Designing a minibinder for a fruit fly NTF2-related export protein

The target is an NTF2-related export protein from the melanogaster group: MNSELKRKVESCAHTAEDFARLYYASIDNRRQQVGRLYLENATLSWNGNGACGREVIERHFLDLPPSRHYNTTLDAQPIFDPAVGSMITYIILAGGNVQFGDDRRRNFQQTFIVTAVNDKWKIASDCYRLQD

The starting design is a 75-residue minibinder: SKEYEEQKKLIERFYDRKIKRLEDAAKEHEEQAKKGGGFSKKGYAESEQLFKRIKQNLEQDKKEMLEALREKFKN

A model of the two together, with the target as the first chain:
Amino acid sequence: MNSELKRKVESCAHTAEDFARLYYASIDNRRQQVGRLYLENATLSWNGNGACGREVIERHFLDLPPSRHYNTTLDAQPIFDPAVGSMITYIILAGGNVQFGDDRRRNFQQTFIVTAVNDKWKIASDCYRLQD
Amino acid sequence: SKEYEEQKKLIERFYDRKIKRLEDAAKEHEEQAKKGGGFSKKGYAESEQLFKRIKQNLEQDKKEMLEALREKFKN
Repeated sequence: MNSELKRKVESCAHTAEDFARLYYASIDNRRQQVGRLYLENATLSWNGNGACGREVIERHFLDLPPSRHYNTTLDAQPIFDPAVGSMITYIILAGGNVQFGDDRRRNFQQTFIVTAVNDKWKIASDCYRLQD
Repeated sequence: SKEYEEQKKLIERFYDRKIKRLEDAAKEHEEQAKKGGGFSKKGYAESEQLFKRIKQNLEQDKKEMLEALREKFKN
């Protein structure tokens, strides 16, 4: 494994941990600000419900009940693909449990594609699913 | 050998879990593209293709890992 690739993989794992911590804290505790984590043209599929564009995604989340996420699994991988060009892009696979309002805890899985923009990580694509 | 089969299963489980997640994400975005019109349809279709390409990259990585494992146990 060459030095540059190894460095990118190590950075990816650390970045994914920081990103997930920020994301779930934002969605649970600072939901009005969660849209800032999305690209302007980001796509969301939330448990079969679509939202395209940052403003629509913000409204989608503001319409959901209060939530508490417990992120227990996290995988991440850098994307080395000509289609993403020179943009640093990661796939992040998160999972765990969530409680919406006073409902029972449910399992969730969430898949992010994130890219670096002006030294910040932004979501290009988001797929969220409740498993039970 | 038994050691070989155990290591093979570990590699397969590691990659197949991620590959399944990407396949599901691509399907979700494909479904949203069918429901959407104009601008949103294009966005979902582009994301679907990206998920598929990432899936293909993981499938290639898996193939290379399994080949390396076979070579390790060939001798």

The binder lays two helices across the target. The site includes a hydrophobic patch (target I79, I91, L93 and I113), small polar side chains (target T43, S45 and S125) and charged residues (target D75, D81 and R129). All structures here are modelled, and every effect on binding is a prediction rather than a measurement. Each mutant is built on the best design so far and compared with it. Residues belong to the binder unless marked as the target's.

Does the K18I, L50F, R53L mutant have improved predicted binding? No, it declines. F50 reaches more of the target, adding V84 and T89 to I113. However, I18 loses lysine's hydrogen bond to target Q77, and L53 gives up the salt bridge to target D81. The added packing may not repay these polar losses.

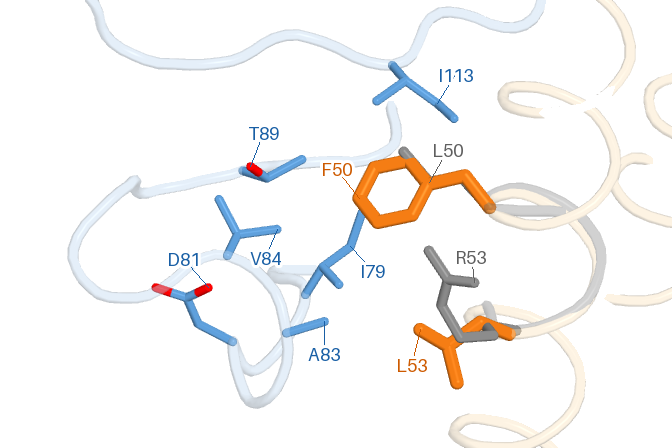
L50F and R53L near target D81, V84, T89 and I113, with old side chains gray, new ones orange and target residues blue. Here and below, any dashes link polar atoms that lie close in one sampled model; some don't hold up in repeat predictions, and the text doesn't count them.

True or false: the K18I, E28Y, G43T mutant is predicted to bind less tightly. True, far less. Tyrosine cannot reproduce E28's salt bridge to target R129, but the model cannot place this mutant reliably, so the cause is uncertain.

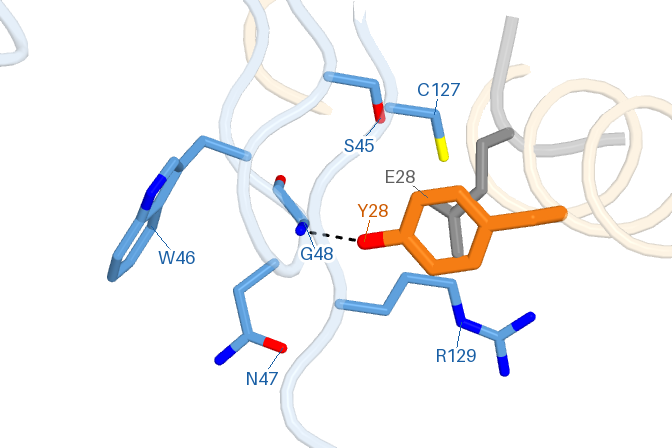
E28Y near target S45, C127 and R129.

Is the A25G, Y44M, R53A, N57D mutant expected to enhance affinity, reduce it or be neutral? It reduces computed affinity sharply. It removes Y44, which hydrogen-bonds to the backbone of target L44 and A51, and the arginine that pairs with target D81. No trustworthy complex emerges to show what the replacements do.

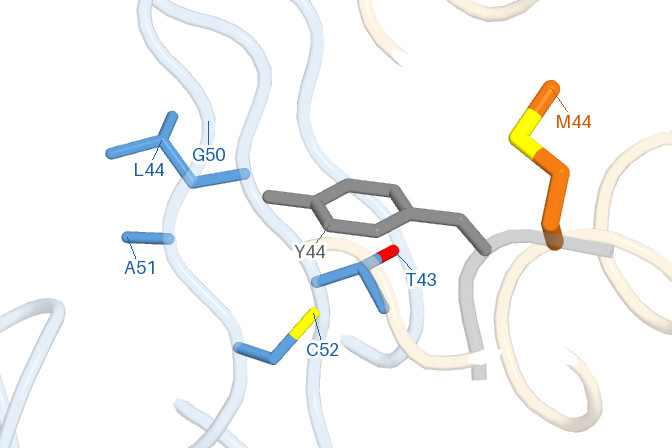
Y44M near target T43, L44, A51 and C52.

Is modelled binding better after K18L, E28N and N57F, or not? It is much worse. F57 rests against target I79, but L18 loses the hydrogen bond to target Q77, and N28 loses the links to target S45 and R129. R53's salt bridge to target D81 also disappears, so lost polar contacts are a plausible cause.

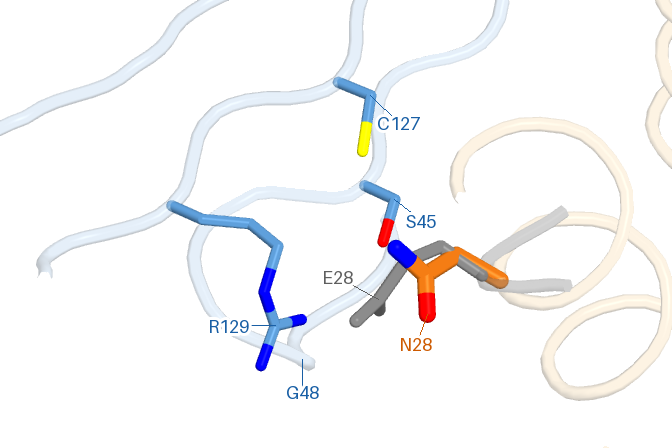
E28N near target S45, C127 and R129.

Is the F14Y, K18M, S47Q, I54V mutant an upgrade for binding? Yes, a predicted upgrade, and all four mutations carry forward. On helix 1, F14 has no lasting contact, whereas Y14 hydrogen-bonds to target Q77 and the A76 backbone and lies against target L5 and V9. M18 trades lysine's hydrogen bond for packing across target A76, Q77 and L93. On helix 2, Q47 keeps the bond to target T43 and exchanges target S125 for the A124 backbone, while V54 retains isoleucine's partners. Tyrosine's added hydroxyl looks useful, though no single mutation can claim the gain.

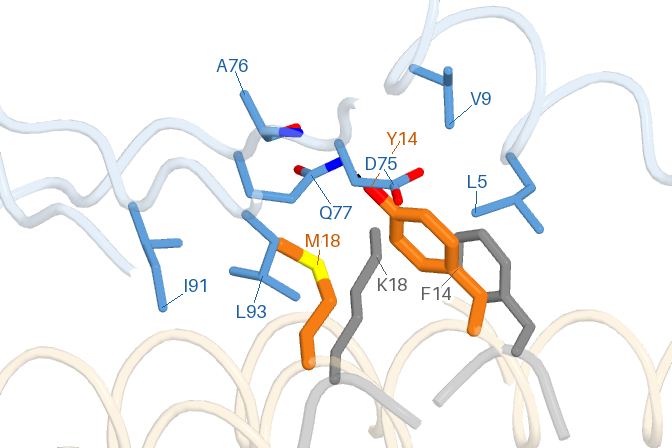
K18M and F14Y near target L5, V9, A76, Q77 and L93.

Judge the R21N, D24E, A25I mutant: does predicted binding drop? Yes, steeply. E24 gains a salt bridge to target R129, and I25 touches more residues than alanine. But N21, despite bonding to target Q109, loses arginine's hydrogen bonds to the backbone of target A94 and Q110, probably for lack of reach.

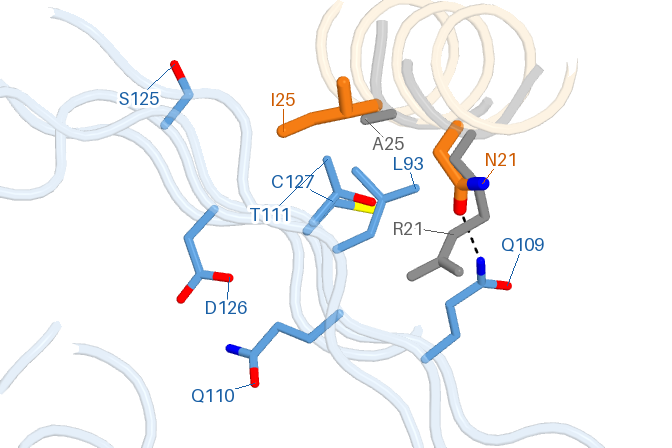
R21N and A25I near target L93, Q109, Q110 and C127.

Does computed binding improve with Q7H, R17K, H29S and Y44M? No, it falls a long way. K17 preserves the salt bridge to target D75, but H7 loses the hydrogen bond to target N2. Neither S29 nor M44 keeps a stable contact, which suggests that both rings, with their hydrogen bonds around target T43, are hard to replace.

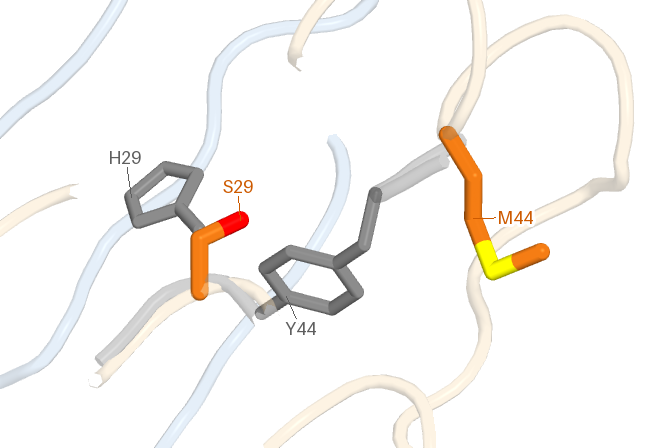
Y44M and H29S, with the old binder laid onto the new pose and no target residue close enough to draw.

True or false: the Q7L, F51I, R53Y mutant is expected to bind less tightly. True, by a wide margin. I51 still meets target I113, but L7 lets go of target N2. Y53 swaps the salt bridge to target D81 for contact with target I79 and a bond to the F80 backbone, possibly a poor exchange beside an acidic residue.

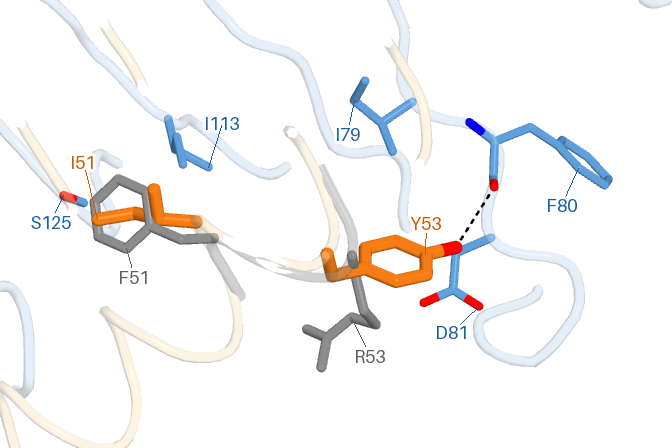
R53Y and F51I near target I79, F80, D81 and I113.

How does the D24Q, E28Q, H29L, N57K mutant classify: affinity-enhancing, affinity-reducing or neutral? Strongly affinity-reducing, the model predicts. Q28 offers target R129 a hydrogen bond in place of a salt bridge, and leucine cannot make histidine's bonds to target T43 and S125. The binder shifts, and its contacts with target N2 are lost.

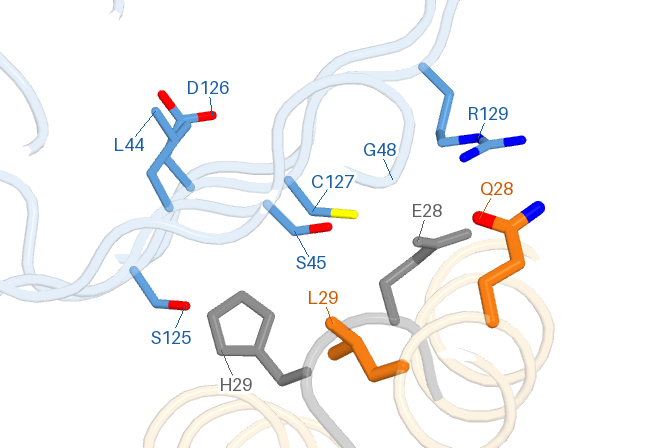
E28Q and H29L near target S45, S125 and R129.

Is predicted binding better after L10N, D24L, E28V and G43T? No, it is far worse. L24 leans on target R129 and V28 on target S45, but neither can pair with the arginine's charge. T43 adds bulk against target N41 and C52, which may disturb its neighbour Y44, and H29 loses its bond to target S125.

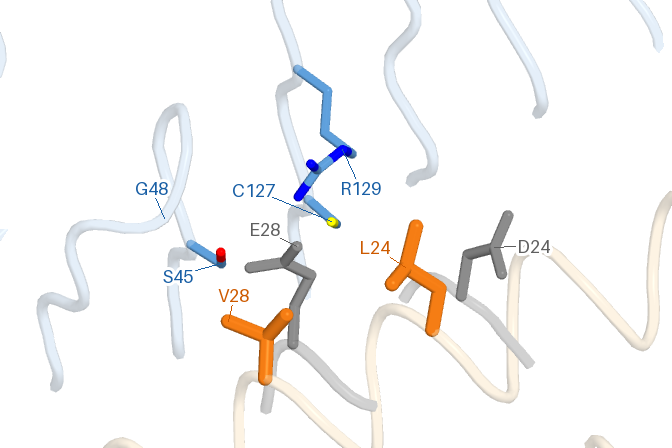
E28V and D24L near target S45, C127 and R129.

Are M18Y, Q32L and N57Q an upgrade over the best design so far? No, they are predicted to be a sideways move and are not kept. Y18 covers more surface than methionine and bonds to the target's A76 backbone, while Q57 adds contact with target F80. L32 forfeits glutamine's bonds to the backbone of target G48 and G50, so gains and losses may cancel.

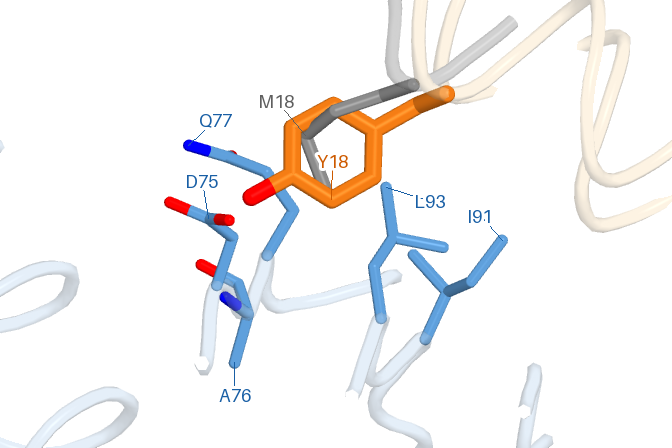
M18Y near target D75, A76, Q77, I91 and L93.

With Q7S, Y15Q, R21Y and L22I, does modelled binding drop? Yes, heavily. I22 sits against target I91 as leucine does. Y21 retains packing with target L93 and Q109 but lacks arginine's backbone bonds, hinting that bulk alone is insufficient here. Helix 1 also loses contacts with target N2, L5 and V9.

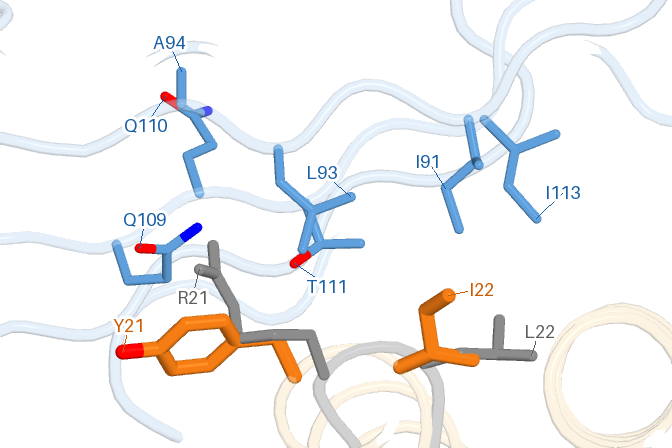
R21Y and L22I near target I91, L93, A94, Q109 and Q110.

Does the E28D, N57S, A68E mutant have improved binding? Yes, predicted binding improves, and this becomes the best design so far. The shorter D28 drops the hydrogen bond to target S45 but keeps the salt bridge to target R129. S57 stays against target I79 and adds a bond to the F80 backbone, while E68 only grazes target N2. Which mutation drives the gain is unresolved.

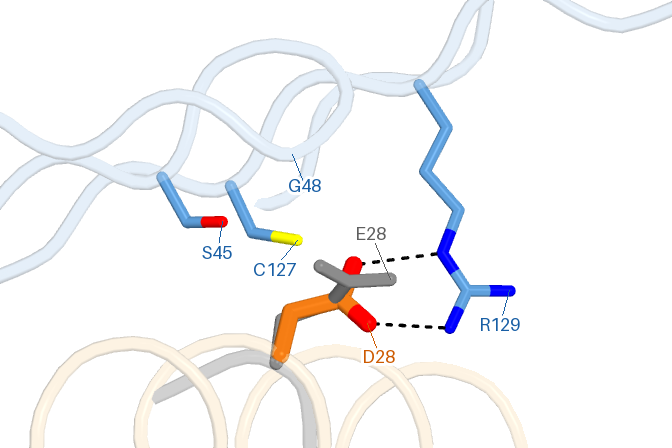
E28D near target S45, C127 and R129.

True or false: the Q47E, L58Y, E68M mutant is predicted to bind less tightly. True. E47 loses glutamine's bonds to target T43 and A124. Y58 leaves the hydrophobic target residues I79 and I91 and bonds to target D75, which loses its salt bridge with R17. The larger ring may upset this polar network.

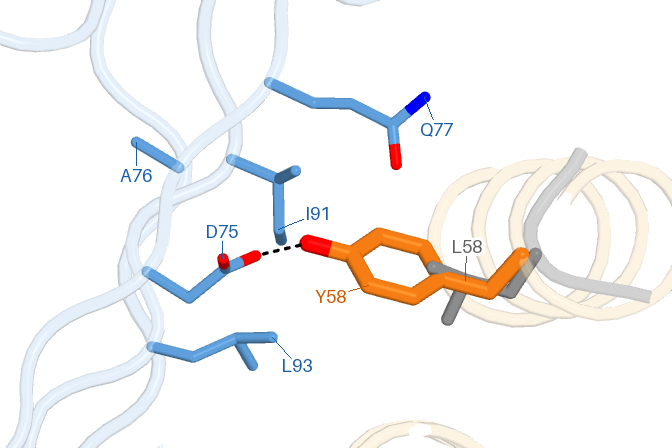
L58Y near target D75, Q77, I91 and L93, with the old binder laid onto the new pose.

Do R21M, H29R, S40Y and E68K enhance affinity, reduce it or leave it alone? They reduce predicted affinity. Y40 gains a bond to the target's G50 backbone, and K68 pairs with target E4. These apparently fail to offset the loss of R21's backbone bonds and H29's bonds to target T43 and S125.

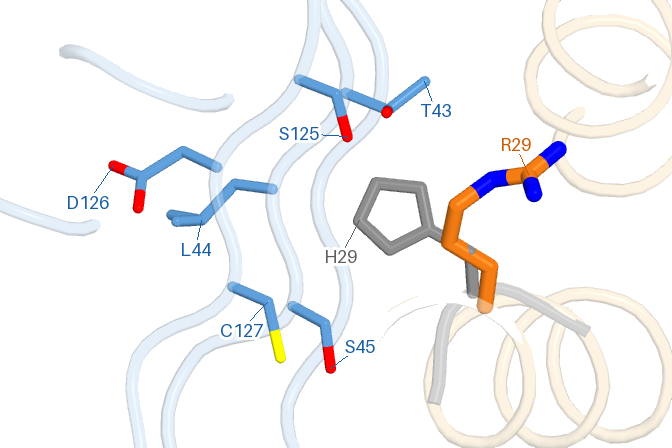
H29R near target T43, L44 and S125.

Is computed binding better after Y15Q, A25I, Y44R and E68D, or not? It is much worse. Q15 still bonds to target Q77, and I25 keeps alanine's partners. R44, however, holds none of tyrosine's contacts, perhaps because a flexible, charged chain cannot mimic a ring lying against target T43 and C52. Y14 also loses its hydrogen bonds.

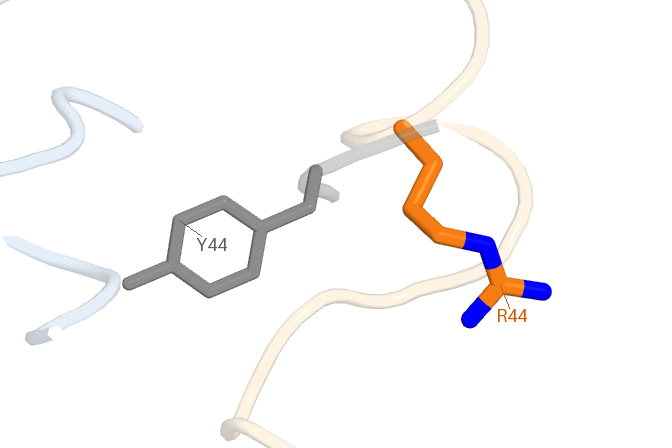
Y44R, with the old binder laid onto the new pose and no target residue close enough to draw.

Is the Y44V, L58E, M65Q mutant an upgrade? No, it is a predicted downgrade. Q65 picks up target L5, but V44 lacks tyrosine's reach and hydroxyl. E58 hardly meets the surface where leucine packs against target Q77, I79 and I91, likely an unfavourable place for a charge. The binder also shifts position.

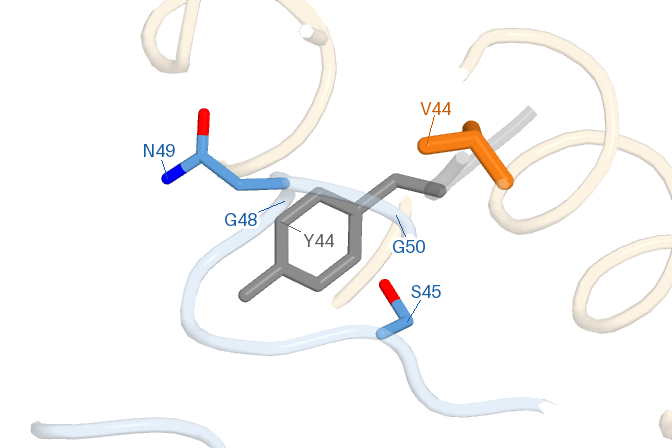
Y44V near target S45, G48, N49 and G50, with the old binder laid onto the new pose.

Judge the H29D, S57N, E68Q mutant: does predicted binding drop? Yes, greatly. N57 keeps serine's contacts, and Q68 remains peripheral. Suspicion therefore falls on D29, which still bonds to target T43 but loses histidine's packing and its bond to target S125.

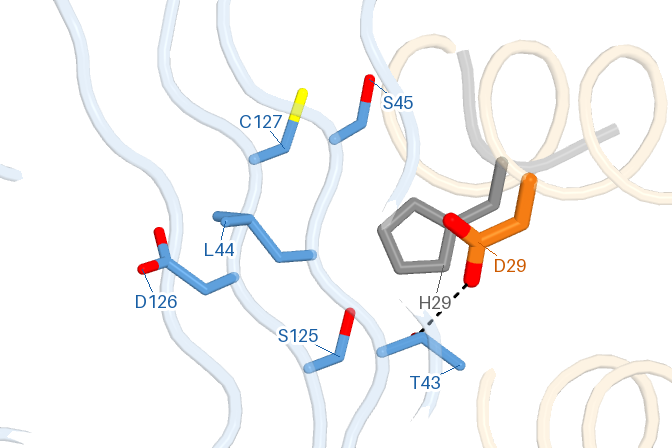
H29D near target T43, L44 and S125.

The best design overall carries F14Y, K18M, E28D, S47Q, I54V, N57S and A68E, and is predicted to bind far better than the start, with a confidently modelled interface: SKEYEEQKKLIERYYDRMIKRLEDAAKDHEEQAKKGGGFSKKGYAEQEQLFKRVKQSLEQDKKEMLEELREKFKN

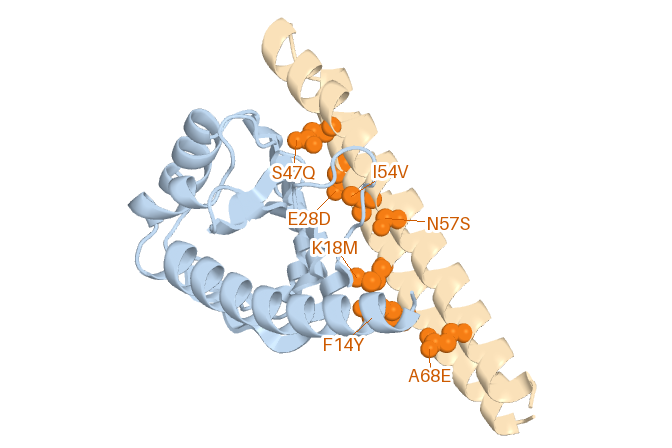
The whole final complex, with the target pale blue, the binder pale orange and side chains that differ from the start as orange spheres.

What does this target want from a binder? Because the mutations come in groups, each preference is an inference. On helix 1, the predictions favour Y14 and M18 beside target Q77, a positive residue at 17 for target D75, and R21 to reach the target backbone. They also favour alanine at 25, an acid at 28 for target R129, and H29 bridging target T43 and S125.

On helix 2, they favour Y44, Q47 and S57 for hydrogen bonds to the target backbone, R53 for target D81, and hydrophobic residues at 50, 51, 54 and 58 over target I79, I91 and I113. They argue against replacing R21, H29 or Y44, removing the charge at 28 or 53, placing a polar group at 58, or trading well-placed hydrogen bonds and salt bridges for extra packing.